# Redesigning a Strand-Pairing Minibinder for SecB

The target is SecB, the preprotein translocase subunit from Endozoicomonas; the sequence shown may be only one domain of it. SecB is a bacterial chaperone that keeps proteins unfolded for export.

Target sequence: MSTDVSLSPLQTRQLLFSKVLVEPCDFPADEKIWAPGFDFKDVKIETTLEVGCKEGEEEDPRNYLVTVRILIANEQGKKAPYTVDIEAQAWIELQPVFDIDKREAIMCVNGPTVVAGAIREVVTQLTARSFYGALVLPTLRFQSGDHEG

The binder is an 81-residue minibinder. Structures and outcomes alike are computed, not measured: each design is modelled in complex with the target and judged on that predicted interface.

Starting design: GLAFRLTITLVIEYSDGEARIRVVKVKVRVNDNDDDDRRRRRRFRMPITVDFDGGDAVATVELVIEYYVDDDGVVVRVSQV

This is the structural model for those sequences.
Amino acid sequence: MSTDVSLSPLQTRQLLFSKVLVEPCDFPADEKIWAPGFDFKDVKIETTLEVGCKEGEEEDPRNYLVTVRILIANEQGKKAPYTVDIEAQAWIELQPVFDIDKREAIMCVNGPTVVAGAIREVVTQLTARSFYGALVLPTLRFQSGDHEG
Amino acid sequence: GLAFRLTITLVIEYSDGEARIRVVKVKVRVNDNDDDDRRRRRRFRMPITVDFDGGDAVATVELVIEYYVDDDGVVVRVSQV
Repeated sequence: MSTDVSLSPLQTRQLLFSKVLVEPCDFPADEKIWAPGFDFKDVKIETTLEVGCKEGEEEDPRNYLVTVRILIANEQGKKAPYTVDIEAQAWIELQPVFDIDKREAIMCVNGPTVVAGAIREVVTQLTARSFYGALVLPTLRFQSGDHEG
Repeated sequence: GLAFRLTITLVIEYSDGEARIRVVKVKVRVNDNDDDDRRRRRRFRMPITVDFDGGDAVATVELVIEYYVDDDGVVVRVSQV
């Protein structure tokens, strides 16, 4: 049986960054700090996600605005090599194959995963040539797919 | 504008042998122009996984989020499985 390629039921239309802050932290000169392979043990990562449905589509919602902010403030716990404060948002269209009553739940699970992935890539690229080298954020995944209950 | 907005704030932390996800805030705002939404309850599961690239520490939490609108505004309940 062959597997056909099909479009994802979620289509990202527009993704923009509203805040991008990546800044090397200060460490004592005798500490060897290197971001590749960095162990996030005891590092506090705050993630805020926001999912909203486009006004005017209340009875047949398809377009959602998904916002994710990832913050590593380094004010408590172990310091990561960089302070990170990045907020991105995307308009994401959900295909109408899903029952109207289930669309909110599907977007709340799958939408933030898309946006968080974009933030993760930007952090890696911005830090790749920075003082401590490339930082790869932990993968934050909201479970996708249809795990039937 | 937006017809509704769900906001969730998480703190993700890996400490001594365990990765953890703590829910700090869940907030829902609903546009008040739709009376049918006041009678609807929404309940869904949100499984959340954080995988630290070291491969040995994976945190998974499942949130059950329920919200509805009553006379006093939006009521939100969150439980963790």

## The site and the starting interface

The site offers two target strands, residues 45 to 54 and 139 to 144, with a helix carrying Glu104, Ala105, Cys108 and Val109 close by. The binder's strand 1 pairs with the former through backbone hydrogen bonds, and its strand 3 pairs with the latter. Around these strands the target shows greasy patches (Leu49, Cys108, Phe142), acids (Glu50, Glu55, Glu58, Glu104) and bases (Lys41, Lys44, Arg120, Arg141).

Each design below edits the reference, which is the best design so far. The starting design is the first reference.

## R5F + M46E

Arg5, on the binder's strand 1, forms a salt bridge with the target's Glu50. Met46, on strand 3, rests against Cys108 and Phe142. The edits put an aromatic ring at 5 and an acid at 46.

This design ranks far worse, and the reference stands. Phe5 still lies against Glu50 but cannot pair with its charge, while Glu46 makes only faint contact with Ala105 and Ser144. Backbone hydrogen bonds from Thr49 and Asp51 to the target also disappear. A likely reason is that a charge suits the greasy spot at 46 poorly, though the two edits cannot be separated.

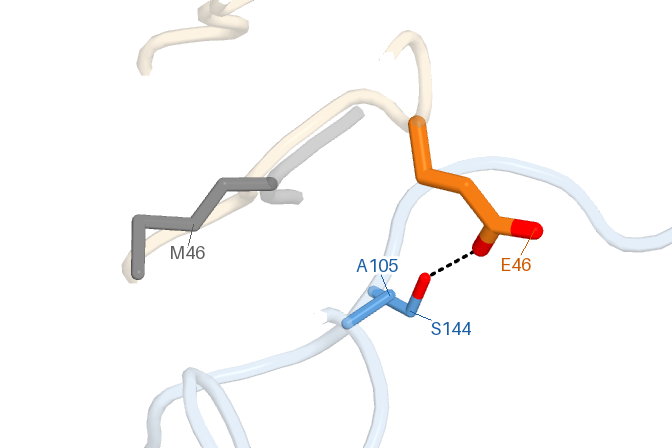
M46E, with the old side chain in gray from the previous binder laid onto the new pose, the new one in orange, and the target's Ala105 and Ser144 in blue. Each close-up shows one of several predicted models, with close polar atoms joined by dashes; the discussion ignores those that don't recur across predictions.

## F4M + L6G + T7M + L10I

All four positions lie on strand 1. Phe4 touches the target's Cys53 and Glu104, Leu6 reaches Cys108, and Thr7 hydrogen-bonds to Glu50. Phe4, Leu6 and Leu10 also make backbone hydrogen bonds with Cys53, Val51 and Thr47.

Predicted affinity is far lower, so none of the edits is kept. The model no longer places the binder with confidence, so there are no new contacts to interpret. Glycine at 6 removes a whole nonpolar side chain and may loosen the strand, but the blame cannot be assigned to any one edit.

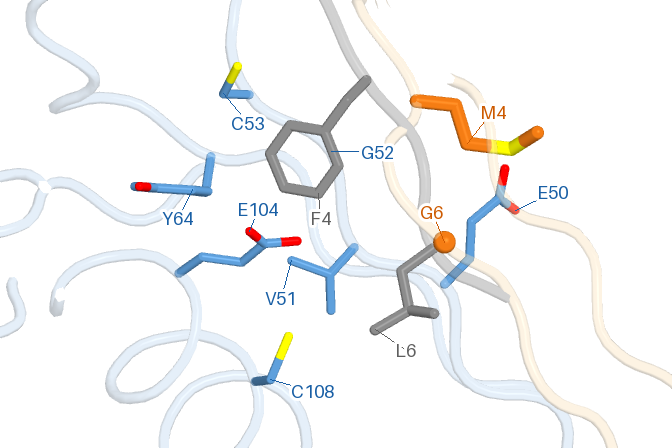
F4M and L6G, shown with the target's Glu50, Val51, Gly52, Cys53, Tyr64, Glu104 and Cys108.

## L10D + Y14M + T49F + V50K

Leu10 and Tyr14 sit on strand 1, paired by backbone with the target's Thr47 and Asp42; Tyr14 also covers Lys41. On strand 3, Thr49 pairs by backbone with Arg141, and Val50 lies loosely near Pro138, Thr139 and Leu140.

Again the design ranks far worse and the reference is unchanged. The predicted complex is too uncertain to yield contacts. Two of the edits place charges where nonpolar side chains were, which may contribute, but four simultaneous changes leave the cause open.

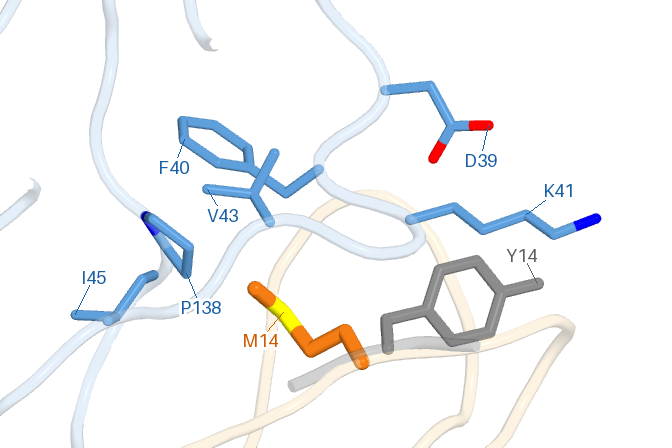
Y14M, shown with the target's Asp39, Phe40, Lys41, Val43, Ile45 and Pro138.

## L2F

Leu2, in the loop leading into strand 1, touches the target's Gly52 and Leu65. The edit swaps it for a larger, aromatic side chain.

The design ranks about level with the reference, which is retained. Phe2 keeps both contacts and adds Cys53, and Phe4 now reaches Cys108, but the salt bridge between Asp53 and the target's Arg120 is lost. The gains in nonpolar contact may simply be offset by that loss.

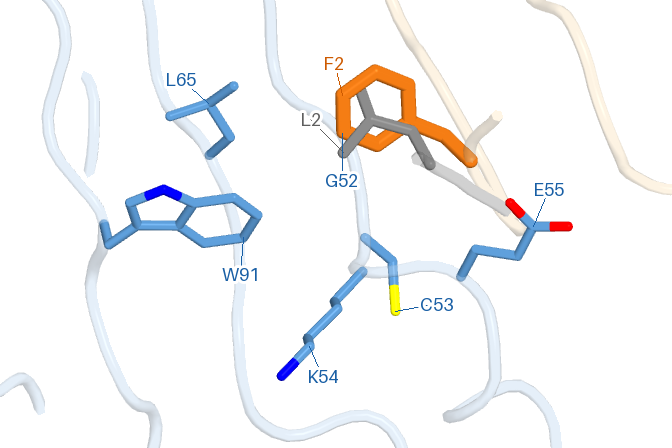
L2F, shown with the target's Gly52, Cys53, Lys54, Glu55, Leu65 and Trp91.

## N33A + P47T

Asn33 is a loop residue with no steady contact to the target. Pro47, on strand 3, lies against the target's Gln143 and shares a backbone hydrogen bond with it.

This design ranks better, and both edits enter the reference. Thr47 keeps both of the proline's contacts. Nearby, Met46 trades Phe142 for Val109, and Val50 now meets Pro138 and Leu140. Proline has no backbone NH to offer, so threonine may suit a pairing strand better, but the share owed to N33A is unknown.

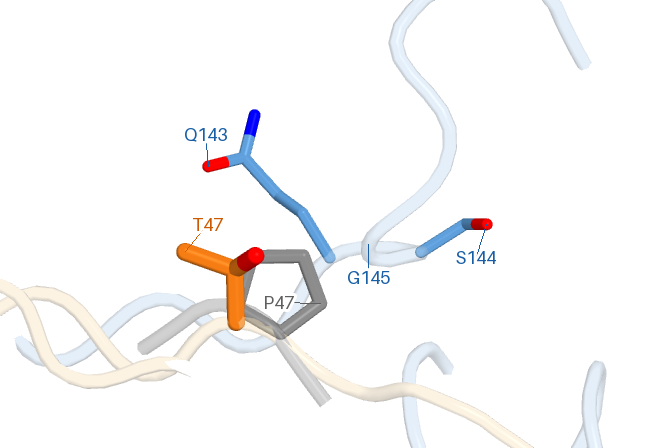
P47T, shown with the target's Gln143, Ser144 and Gly145.

## E13R + R42P + I48T + D53Q

Glu13 on strand 1 forms a salt bridge with the target's Lys44, and Arg42 on strand 3 forms one with Glu104. Ile48 covers Phe142. Asp53, in a loop, has no steady partner in this reference.

Predicted affinity falls sharply, and the edits are dropped. Arg13 now sits loosely near Val43, Lys44 and Gln76, a base facing a base, while Pro42 touches little but Glu148. Thr48 still meets Phe142, and Gln53 finds no partner. Losing two matched charge pairs is a plausible cause, though not an isolated one.

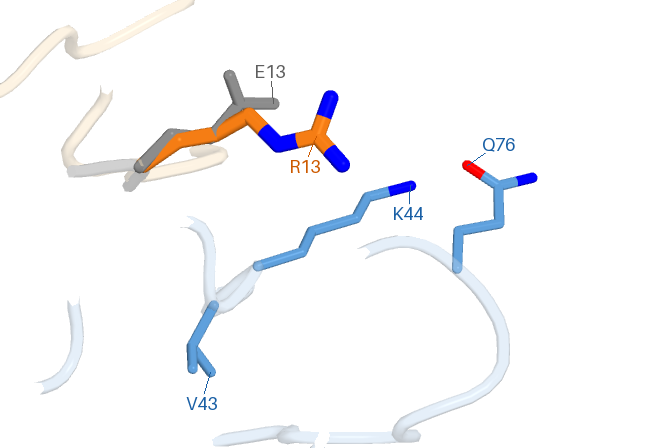
E13R, shown with the target's Val43, Lys44 and Gln76.

## F4W + R5S + Y14V + M46I

Phe4 touches Glu104 and pairs by backbone with Cys53. Arg5 holds its salt bridge with Glu50, Tyr14 covers Phe40 and Lys41, and Met46 rests on Cys108 and Val109.

The result is about the same, so the reference stays as it is. Trp4 spreads over Val51, Gly52, Cys53, Tyr64 and Glu104, and hydrogen-bonds to Glu104. Ser5 replaces the salt bridge with a hydrogen bond, Val14 keeps Lys41 but not Phe40, and Ile46 holds its neighbors only weakly. The larger ring's gains may be balanced by losses elsewhere.

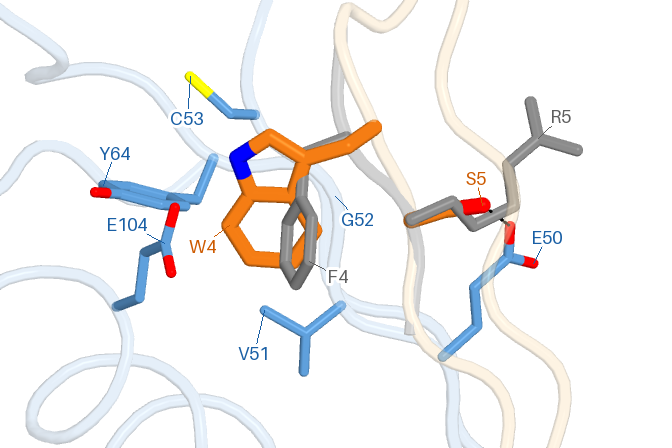
F4W and R5S, shown with the target's Glu50, Val51, Gly52, Cys53, Tyr64 and Glu104.

## Y14I + T47P + D51N + D53E

Tyr14 covers the target's Phe40 and Lys41. Thr47 pairs by backbone with Gln143, and Asp51 does so with Thr139 while its side chain forms a salt bridge with Arg141. Asp53 has no steady contact.

This design ranks worse and is set aside. Ile14 keeps the tyrosine's neighbors and adds Pro138. Pro47 shifts to Val109 and loses the pairing with Gln143, Asn51 keeps only its backbone bond, and Glu53 touches Val136. The neutral Asn51 cannot pair with Arg141's charge, which may account for part of the drop.

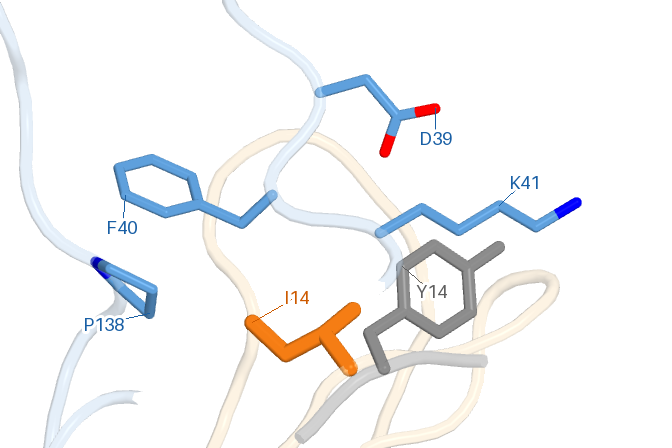
Y14I, shown with the target's Asp39, Phe40, Lys41 and Pro138.

## F4R + I8Q + R45H + Y67F

Phe4 lies against Glu104, and Ile8 against Leu49. Arg45 on strand 3 forms a salt bridge with the target's Asp146, and Tyr67 on strand 4 hydrogen-bonds to Glu104.

The design ranks far worse, and the reference does not change. Arg4 does gain a salt bridge with Glu104. However, Gln8 keeps only its backbone bond to Leu49, His45 loses the salt bridge, and Phe67, lacking a hydroxyl, loses its contact. Those three losses may outweigh the one gain, but no single edit can be held responsible.

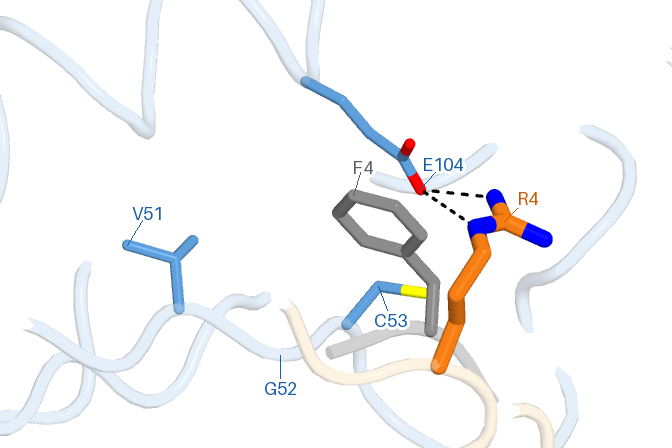
F4R, shown with the target's Val51, Gly52, Cys53 and Glu104.

## G55N

Gly55 sits in the loop after strand 3 and makes no steady contact with the target. The edit gives it a polar side chain.

Predicted affinity is higher, and Asn55 joins the reference. Its side chain hydrogen-bonds to the backbone of the target's Phe38 and Phe40 and lies against Asp39. Since this is the only edit, the gain belongs to it; the likely reason is that an amide can form hydrogen bonds that glycine, with no side chain, cannot.

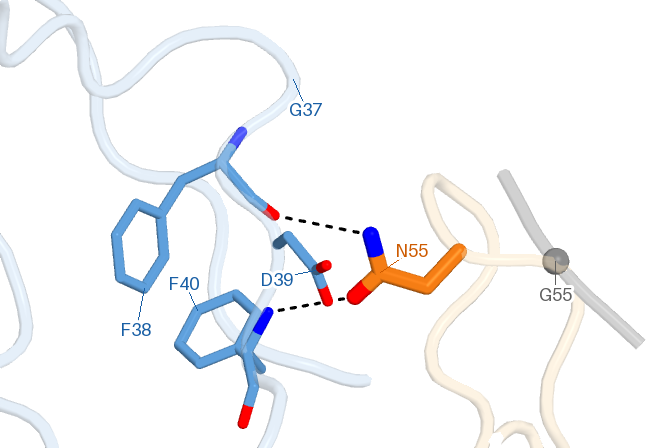
G55N, shown with the target's Gly37, Phe38, Asp39 and Phe40.

## N31T + D53E

Asn31, in a loop, has no steady contact, and Asp53 comes only marginally close to the target's Arg120. The second edit lengthens the acid by one carbon.

The ranking barely moves, and the reference is kept. Glu53 now forms a salt bridge with Arg120, while Thr31 still finds no partner. Small contacts to Ile45 are lost, and Asn55 exchanges the backbone of Phe38 for Asp39. These shifts may cancel the new charge pair.

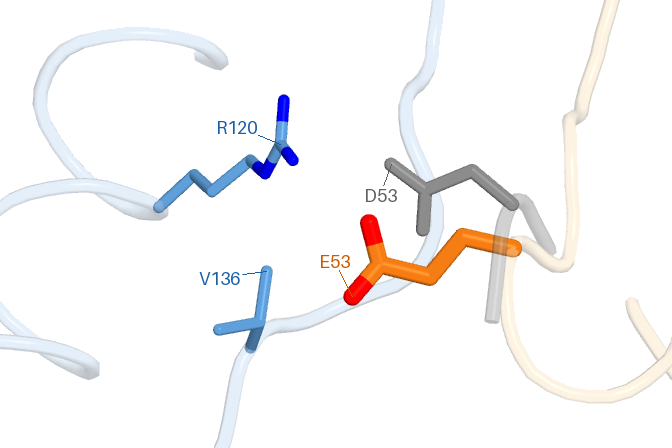
D53E, shown with the target's Arg120 and Val136.

## T49V

Thr49, in the middle of strand 3, lies against the target's Arg141 and pairs with it through the backbone. Valine is similar in size but lacks the hydroxyl.

The two designs rank about equally, so threonine stays. Val49 keeps both contacts, although neighboring Val50 loses Pro138 and Leu140. The backbone pairing probably matters more here than the hydroxyl.

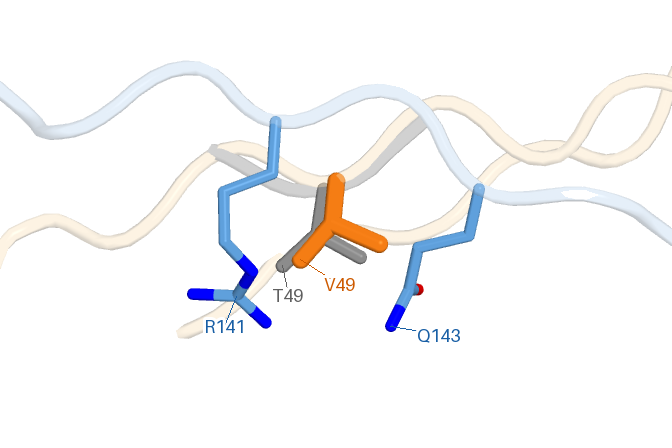
T49V, shown with the target's Arg141 and Gln143.

## Y14I alone

Tyr14 covers the target's Phe40 and Lys41 and pairs by backbone with Asp42. Here isoleucine replaces it with no other edit.

Predicted affinity is essentially unchanged, and tyrosine remains. Ile14 keeps all three contacts, while Ser15 loses a hydrogen bond to Asp42. A nonpolar side chain seems to serve about as well as an aromatic one.

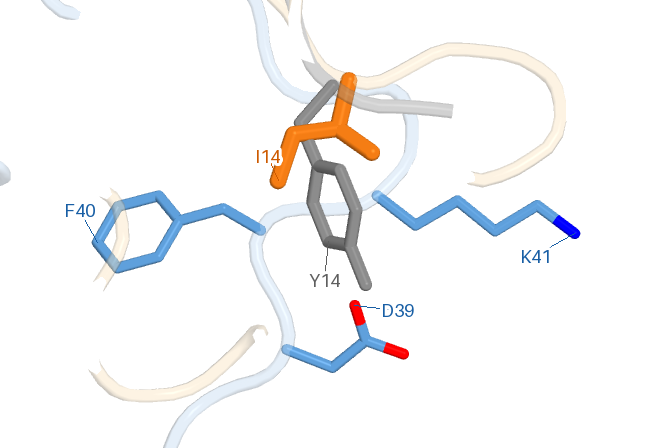
Y14I as a single edit, shown with the target's Asp39, Phe40 and Lys41.

## F4Y + E13Q

Phe4 touches the target's Glu104 and Cys108 and pairs by backbone with Cys53. Glu13 lies only loosely near Val43 and Lys44.

There is no real difference in rank, and neither edit is adopted. Tyr4 meets Gly52, Cys53 and Glu104 but loses Cys108 and the backbone bond, and Gln13 moves against Asp42. The tyrosine's added hydroxyl finds no recorded hydrogen bond, which may be why it brings no gain.

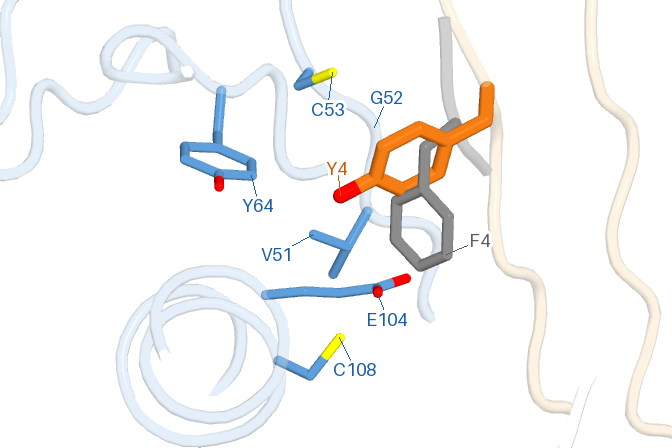
F4Y, shown with the target's Val51, Gly52, Cys53, Tyr64, Glu104 and Cys108.

## F4R + D37A + D53E + A57I

Phe4 again starts against Glu104 and Cys108, and Asp53 near Arg120. Asp37, on the binder's helix, and Ala57, on strand 4, have no steady contact with the target.

This design ranks better, and all four edits are carried forward. Arg4 keeps its backbone bond to Cys53, and its side chain hydrogen-bonds to the backbone of Glu58. Glu53 gains a salt bridge with Arg120 and a hydrogen bond to Thr139. Ala37 and Ile57 still touch nothing steadily. The new polar contacts may explain the gain, but the edits cannot be ranked against one another.

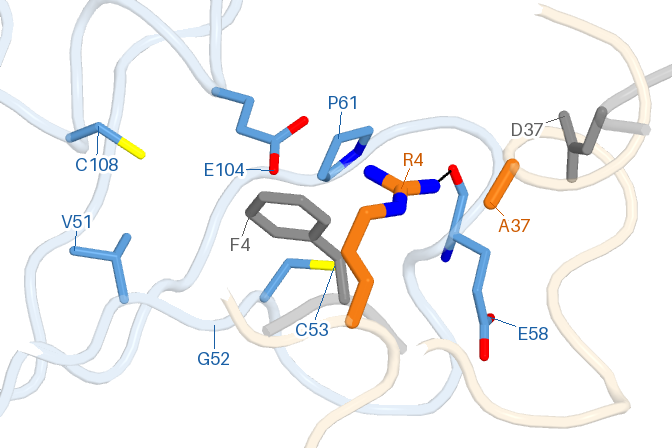
F4R and D37A, shown with the target's Val51, Gly52, Cys53, Glu58, Pro61, Glu104 and Cys108.

## I8K

Ile8, on strand 1, lies against the target's Leu49 and pairs with it by backbone. The edit puts a charged side chain there.

The design ranks far worse, and isoleucine stays. Lys8 nevertheless keeps both contacts with Leu49, so the contacts alone do not explain the size of the drop. A positive charge in a nonpolar setting is the likely problem.

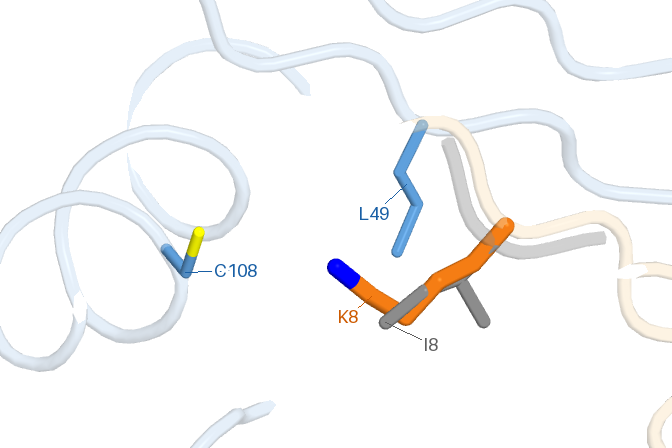
I8K, shown with the target's Leu49 and Cys108.

## R5K + N31K + F44Y + E53T

Arg5 lies against Glu50, and Asn31 hydrogen-bonds to Glu58. Phe44 on strand 3 covers Ala105 and Cys108, while Glu53 holds Arg120 and Thr139.

Predicted affinity is lower, and the reference is left alone. Lys5 and Lys31 form salt bridges with Glu50 and Glu55, and Tyr44 hydrogen-bonds to Glu104 but leaves Cys108. Thr53, being neutral, gives up the salt bridge with Arg120. That loss may weigh against the new charge pairs, though the edits are not separated.

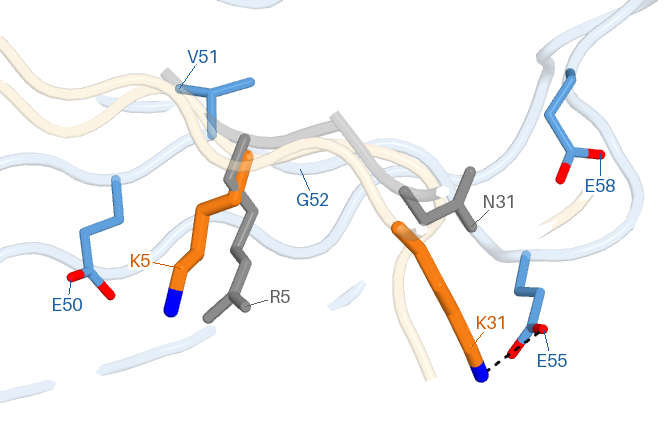
R5K and N31K, shown with the target's Glu50, Val51, Gly52, Glu55 and Glu58.

## Y14I in the newer reference

In this reference Tyr14 also hydrogen-bonds to the target's Asp39, besides covering Phe40 and Lys41 and pairing with Asp42. The edit is once more made alone.

The design comes out level with the reference, so tyrosine is kept. Ile14 loses the bond to Asp39 but retains the rest. That hydrogen bond probably contributes little to the prediction.

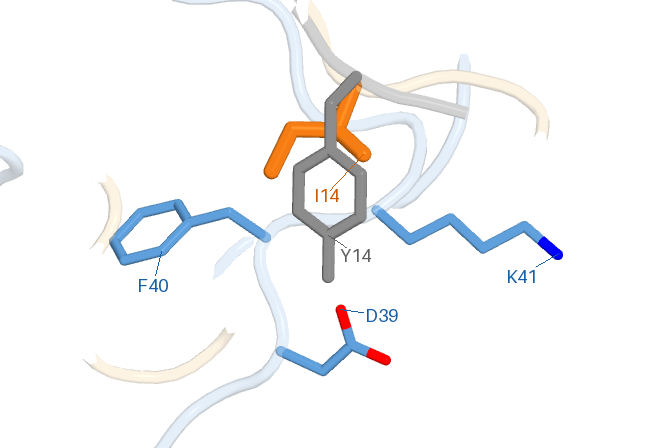
Y14I in the newer reference, shown with the target's Asp39, Phe40 and Lys41.

## T9Y + Y14K + F44Y + I48W

Thr9 touches Glu46 and hydrogen-bonds to Thr48. Tyr14 has the contacts just described, Phe44 covers Ala105 and Cys108, and Ile48 covers Phe142.

This design ranks worse, and the reference is unchanged. Lys14 forms a salt bridge with Asp39, Tyr44 hydrogen-bonds to Glu104, and Trp48 spans Leu49 and Phe142. Yet Tyr9 loses its hydrogen bond, Ile8 leaves Leu49, and Arg42 loses its salt bridge with Glu104. The bulkier side chains at 9 and 48 may disturb their neighbors, but this remains a guess.

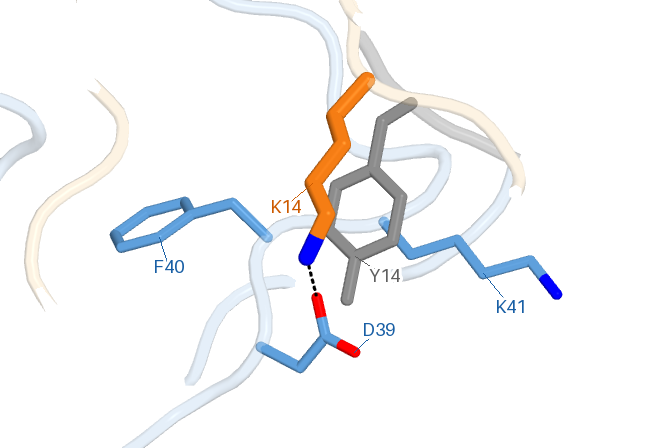
Y14K, shown with the target's Asp39, Phe40 and Lys41.

## The final design

The best design is therefore the reference formed by F4R + D37A + D53E + A57I on top of N33A, P47T and G55N. It ranks far better than the starting design, and its predicted interface is confident. Whether it binds in reality is unknown.

Final design: GLARRLTITLVIEYSDGEARIRVVKVKVRVNDADDDARRRRRRFRMTITVDFEGNDIVATVELVIEYYVDDDGVVVRVSQV

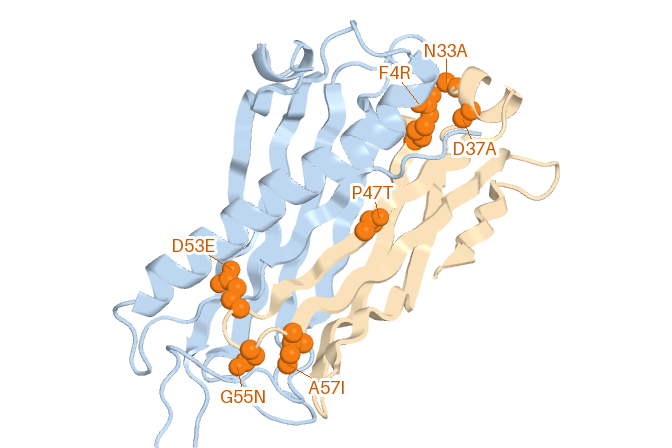
The whole final complex, with the target in pale blue, the binder in pale orange, and the side chains that differ from the starting design as orange spheres.

## What this target wants from a binder

The predictions favor two binder strands that pair by backbone with the target's residues 45 to 53 and 139 to 143. On that frame, position 8 calls for a nonpolar side chain against Leu49: lysine alone is strongly disfavored, and glutamine appears in a group that fares as badly. Position 46 seems to favor methionine over an acid, although glutamate was tried only alongside R5F. Phenylalanine at 44 suits Ala105 and Cys108; tyrosine there occurs only in groups that rank worse.

Asparagine at 55 has the clearest support, reaching the backbone of the target's loop around Phe38 to Phe40. Charges are best matched to their surroundings: arginine at 42 faces Glu104, and glutamate at 53 faces Arg120, though D53E has no isolated test and gives no gain when paired with N31T. Threonine at 47 looks preferable to proline, with the same caution about grouped edits.

Some positions are forgiving. Tyrosine and isoleucine are interchangeable at 14, as are threonine and valine at 49, and phenylalanine and leucine at 2. Position 4 accepts several side chains; arginine belongs to the best design but also to one that ranks far worse, so its value depends on its company or remains unproven.

What the predictions advise against is a charge in the nonpolar patch at Leu49, a base facing Lys44, and wholesale changes along the pairing strands. New salt bridges at the rim do not reliably make up for contacts lost elsewhere.